# An antibody Fv against a DUF1266 domain

A glutamate projects from a loop just past a helix of the target, a DUF1266 domain-containing protein from Bacteroidota. The starting antibody meets it with a lysine, flanked by hydrophobic side chains.

Target: MLKELKSNSESYIVTCKQLWEAKIEPFEYLDYKPELQKKLEGIALNHKNQNRLSDFYQYLQEGQYWINLWTAYFLLEVFELKESDKLLGLNNEAGIIDFCFETVERNQPYLKKIIAKSNCEKWIKKKNDIQH

Starting design: VH: QVQLQESGGDLVKPGGSLRLSCAASGFTFSVYKMNWVRQAPGKGLEWLSSIFLDDILRNYADSVKGRFTISRDNAKNSLYLQMNSLRAEDTAVYYCARDVTSPFVVDGFDYWGQGTLVTVSS VL: QSALTQPPSASGSPGQSVTISCTGTSSDIGDYMYLSWYQQHPGKAPKLMIYEVSKRPSGVPDRFSGSKSGNTASLTVSGLQAEDEADYFCSSQDPPTPYVFGGGTKLTVL

That glutamate is E62. Binder residues always carry VH or VL, and all others belong to the target; numbering is sequential along each chain. All structures and binding effects are model predictions, which experiments might contradict.

## 1. VH L57→F / P103→K

VH L57, in CDR-H2, lies against I13 and E62; VH P103, in CDR-H3, rests on F99. With both mutations, the binder is predicted to bind better, and this variant becomes the current lead. The phenylalanine additionally reaches I67, plausibly burying more hydrophobic surface, while the lysine makes a backbone-mediated hydrogen bond with R106. Either could be responsible.

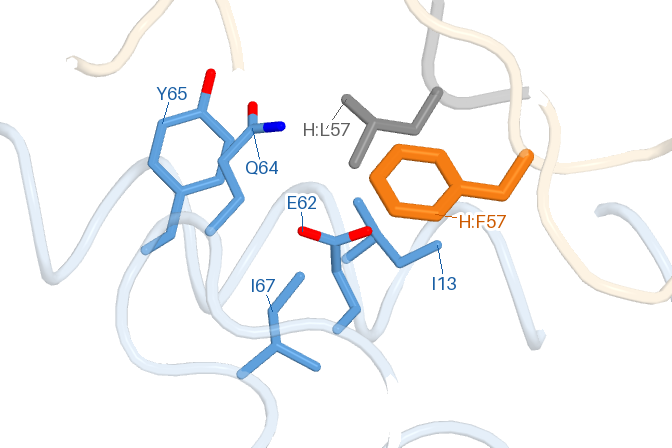
VH L57→F near I13, E62 and I67, with the old side chain gray, the new one orange and target residues blue. Each close-up shows one of several predicted models, with close polar atoms joined by dashes; some don't hold up in repeat predictions, and the text doesn't count them.

## 2. VH K33→P / F52→W / F57→Y and VL Y34→F

VH K33 pairs with E62, VH F52 touches Y59 and E62, VH F57 covers I13, E62 and I67, and VL Y34 hydrogen-bonds to N107. These mutations greatly hinder predicted binding and are dropped. No reliable pose emerges. Losing a charge and a hydroxyl while adding bulk offers several possible causes.

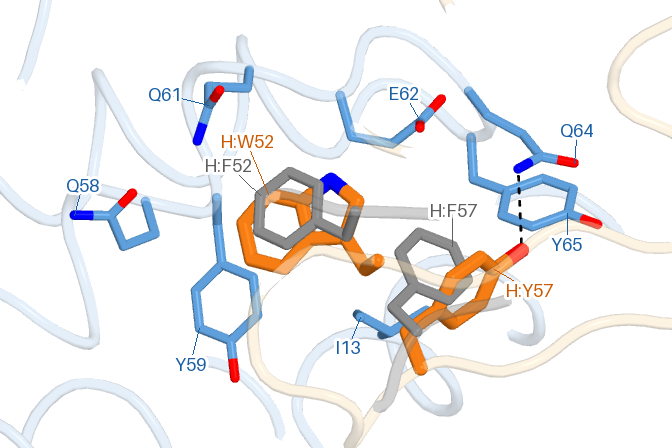
VH F57→Y and F52→W near I13, Y59 and E62.

## 3. VL D31→T

VL D31, in CDR-L1, grazes Y110 and K112. Modelled binding holds steady, and the current lead stays. Threonine finds no lasting partner, suggesting that the aspartate contributes little in this design.

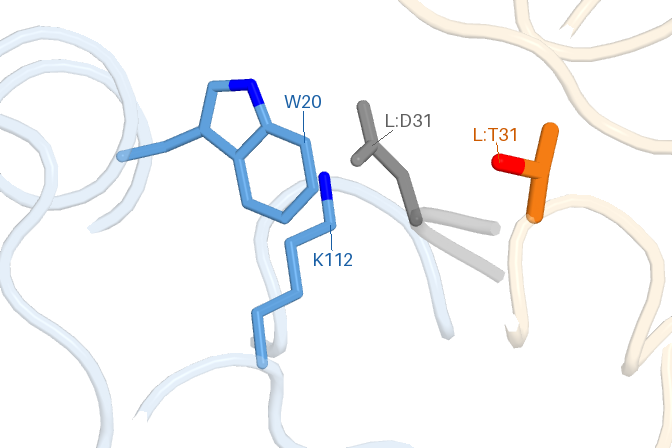
VL D31→T with W20 and K112.

## 4. VH K103→Q

VH K103 has the backbone-mediated bond to R106. With glutamine, the binder is expected to bind about as well as before, so lysine remains. Glutamine loses that bond and merely brushes N92 and F99; apparently neither bond nor positive charge is essential.

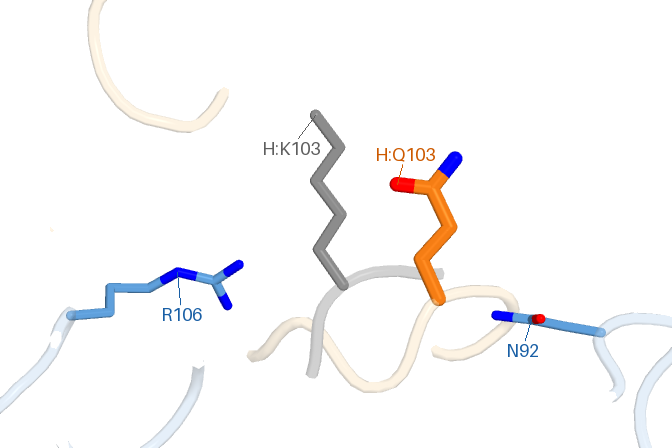
VH K103→Q near N92 and R106.

## 5. VL Y32→R

VL Y32, in CDR-L1, has no persistent contact in the current lead. The mutation is predicted to be neutral and is not kept. Arginine lies against Y110, but this added contact brings no evident benefit.

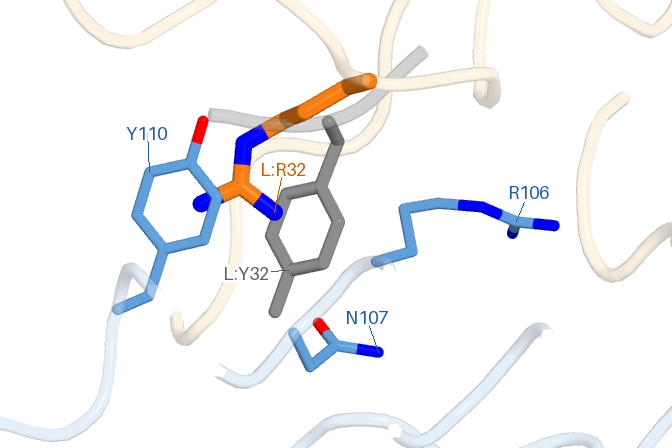
VL Y32→R near R106, N107 and Y110, with the old binder superimposed on the new pose.

## 6. VH K33→R

VH K33, in CDR-H1, forms the salt bridge to E62. Computed binding deteriorates sharply, and lysine is retained. The variant cannot be placed with confidence. Since arginine preserves the charge, the site probably also demands a particular shape, which the broad guanidinium group may not fit.

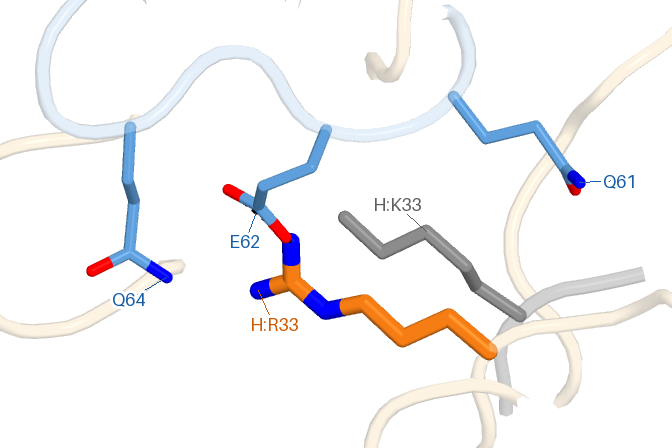
VH K33→R near Q61, E62 and Q64.

## 7. VH I56→Q

VH I56, in CDR-H2, leans on K6. The binder ends up with about the same predicted affinity, leaving the current lead unchanged. Glutamine only skims K6, S9 and E10, consistent with a tolerant position at the rim.

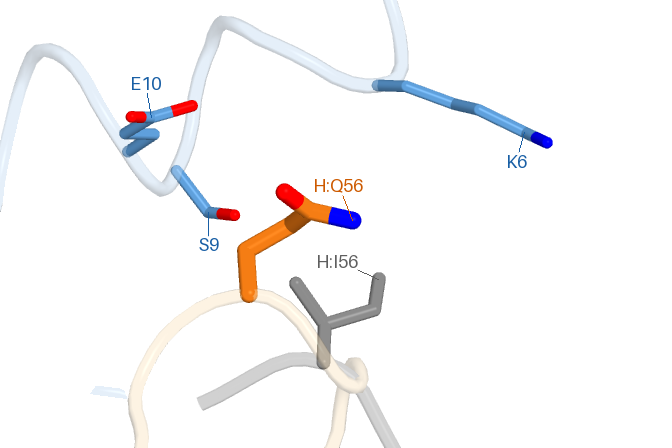
VH I56→Q near K6, S9 and E10.

## 8. VL G30→S

VL G30, in CDR-L1, makes glancing contact with K112. Serine is neutral for modelled binding and is not adopted. It has no stable partner, and a contact appearing elsewhere, between VH V106 and Q61, yields no apparent gain.

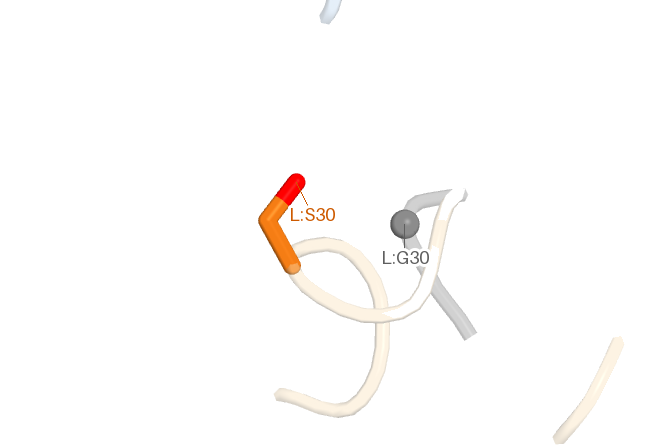
VL G30→S, with no target residue close enough to draw.

## 9. VL M33→P

VL M33, in CDR-L1, sits against Y110. Predicted binding improves, making this variant the current lead. Proline keeps that contact, while VL P96 in CDR-L3 gains a backbone-mediated hydrogen bond with Q64 and meets Y65. Proline restricts backbone rotation, so it may hold the loop in a favorable shape.

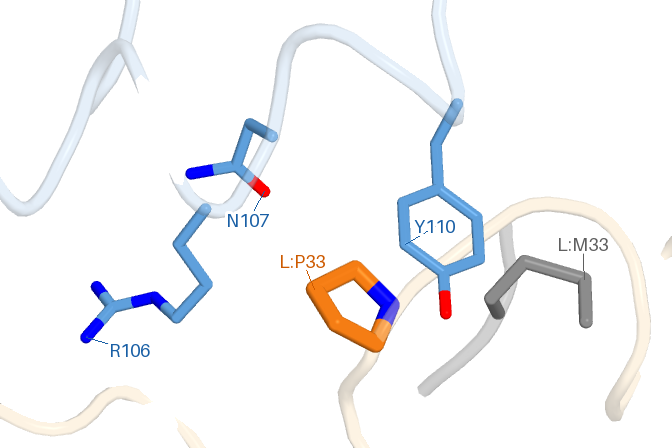
VL M33→P near R106, N107 and Y110.

## 10. VH F52→L

VH F52, in CDR-H2, now contacts I13 and Y59. With leucine, the binder is expected to bind better, and the mutation is carried forward. Leucine meets Q58, Y59 and Q61; VH K33 also engages Q61, and VH T28 reaches G89. A smaller side chain that is still hydrophobic may let neighboring loops settle closer.

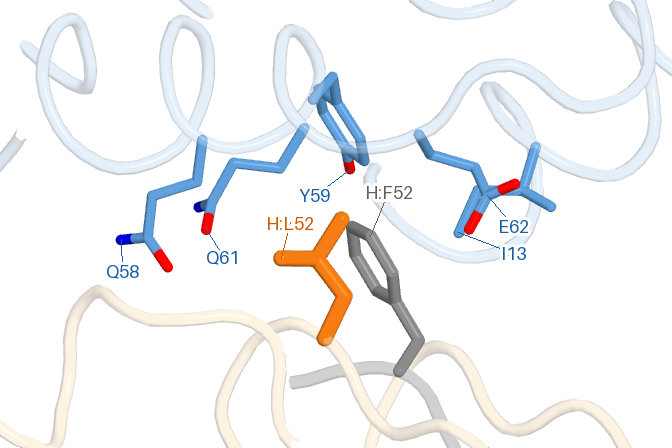
VH F52→L near I13, Q58, Y59 and Q61.

## 11. VH F57→K

VH F57 spans I13, E62 and I67. Lysine hinders modelled binding and is discarded. It keeps only the I13 contact and forms no salt bridge with E62. Hydrophobic coverage seems more valuable here than a charge opposite to the glutamate's.

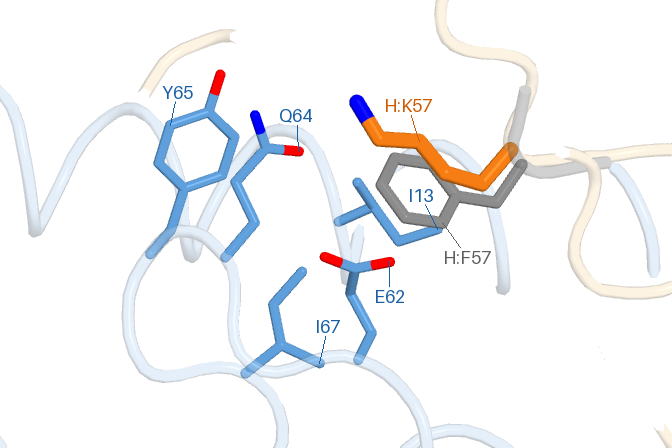
VH F57→K near I13, E62 and I67.

## 12. VL Y34→E

VL Y34, in CDR-L1, hydrogen-bonds to N68 and N107. Predicted binding falls steeply, so tyrosine stays. No dependable pose is found. Glutamate is shorter and charged, and probably cannot place a hydrogen-bonding group as tyrosine does. Variant 2 also lacks this hydroxyl, though its other mutations obscure the comparison.

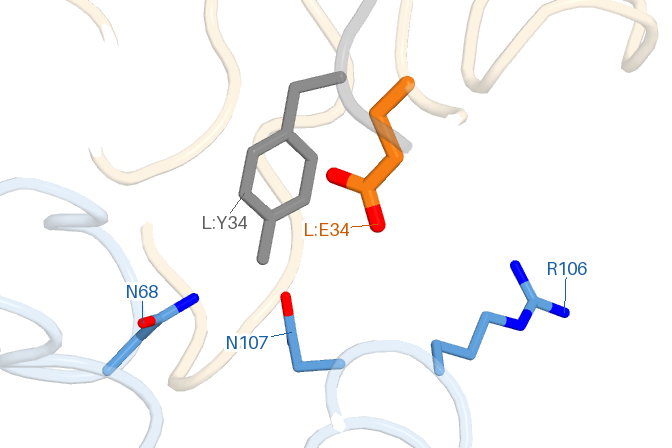
VL Y34→E near N68, R106 and N107, with the variant superimposed on the earlier design's pose.

## 13. VH L53→P / F104→Y and VL D31→Y / P96→G

VH L53 touches D55, Q58 and Y59, and VH F104 touches E102. VL D31 now pairs with K112, and VL P96 bonds to Q64. The binder ends up with better computed binding, and all four mutations enter the current lead.

VH Y104 spreads across D98, F99 and E102, and VL Y31 meets Y110 while VL D28 takes over the K112 salt bridge. VH P53 retains only Q58, and VL G96 scarcely reaches W20 and Q64. Broader aromatic contact may outweigh these losses, but no mutation can be credited individually.

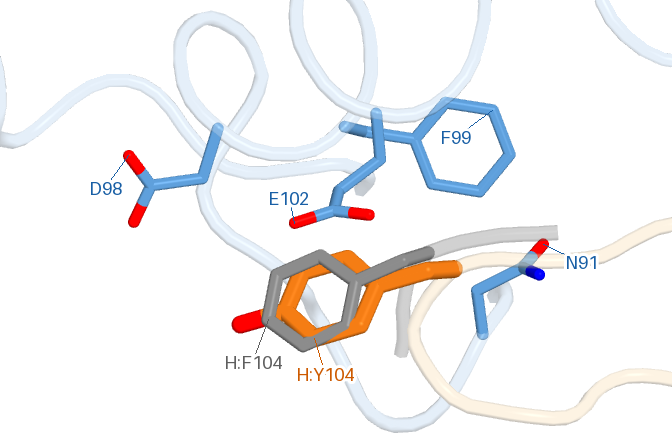
VH F104→Y near D98, F99 and E102.

## 14. VH L52→G and VL D28→P

VH L52 lies on Y59 and E62, while VL D28, in CDR-L1, pairs with K112. Together the mutations severely hinder predicted binding and are rejected. Neither replacement holds a contact, and VH Y104 loses F99. An emptied hydrophobic site, the missing salt bridge, or both may explain the decline.

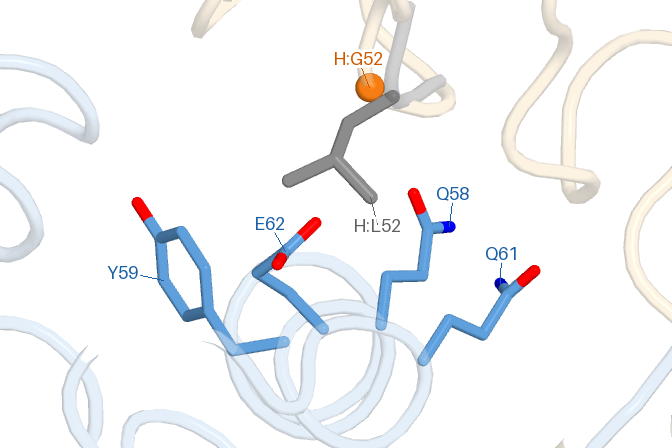
VH L52→G near Q58, Y59, Q61 and E62.

## 15. VH V31→G / V100→F

VH V31, in CDR-H1, touches G89 and L90 and has a backbone-mediated hydrogen bond with Q61. VH V100, in CDR-H3, has no regular partner. Modelled binding is essentially unchanged, and the current lead stands. Glycine keeps the bond but loses the packing, while phenylalanine gains no contact. The bond may matter more than the valine side chain.

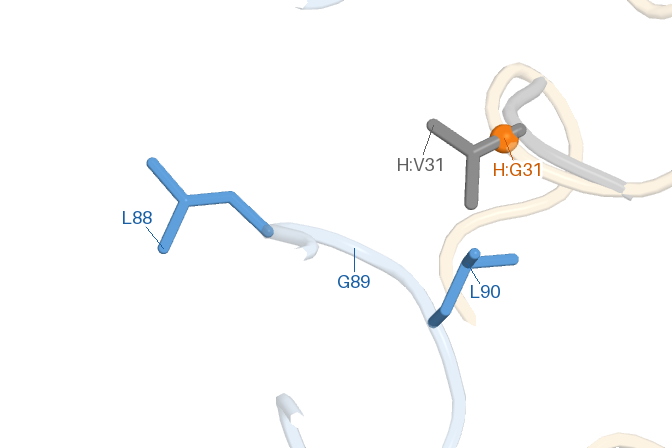
VH V31→G near L88, G89 and L90.

## What the target wants

Variant 13 is the best overall, with a confidently modelled interface and far better predicted binding than the start. It carries VH F52→L / L53→P / L57→F / P103→K / F104→Y and VL D31→Y / M33→P / P96→G.

Final design: VH: QVQLQESGGDLVKPGGSLRLSCAASGFTFSVYKMNWVRQAPGKGLEWLSSILPDDIFRNYADSVKGRFTISRDNAKNSLYLQMNSLRAEDTAVYYCARDVTSKYVVDGFDYWGQGTLVTVSS VL: QSALTQPPSASGSPGQSVTISCTGTSSDIGYYPYLSWYQQHPGKAPKLMIYEVSKRPSGVPDRFSGSKSGNTASLTVSGLQAEDEADYFCSSQDPGTPYVFGGGTKLTVL

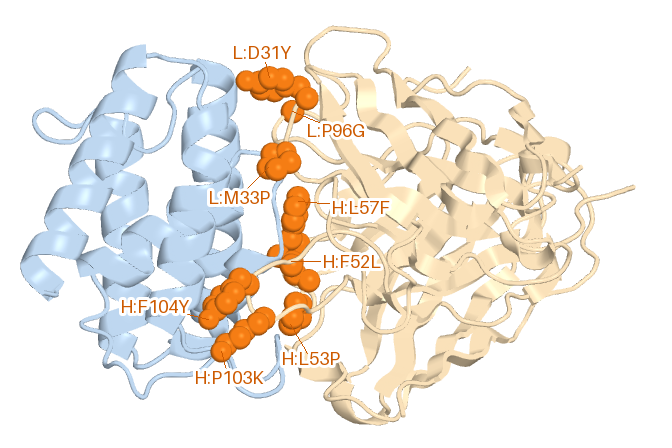
The final complex, with the target pale blue, the binder pale orange and side chains differing from the start as orange spheres.

The predictions favor two polar anchors: lysine at VH 33 for E62, and tyrosine at VL 34 for N68 and N107. Around them, they favor leucine at VH 52 against Y59, phenylalanine at VH 57 over I13, and proline at VL 33 beside Y110. Tyrosines at VH 104 and VL 31, and the VL D28 salt bridge to K112, have support only from combined mutations. VH 56, VH 103, VL 30 and VL 32 tolerate the polar replacements tried.

The models argue against arginine at VH 33, glutamate at VL 34, lysine at VH 57, and removing the VH 52 side chain together with the VL 28 charge. Near E62, complementary charge appears useful only when position and shape also fit.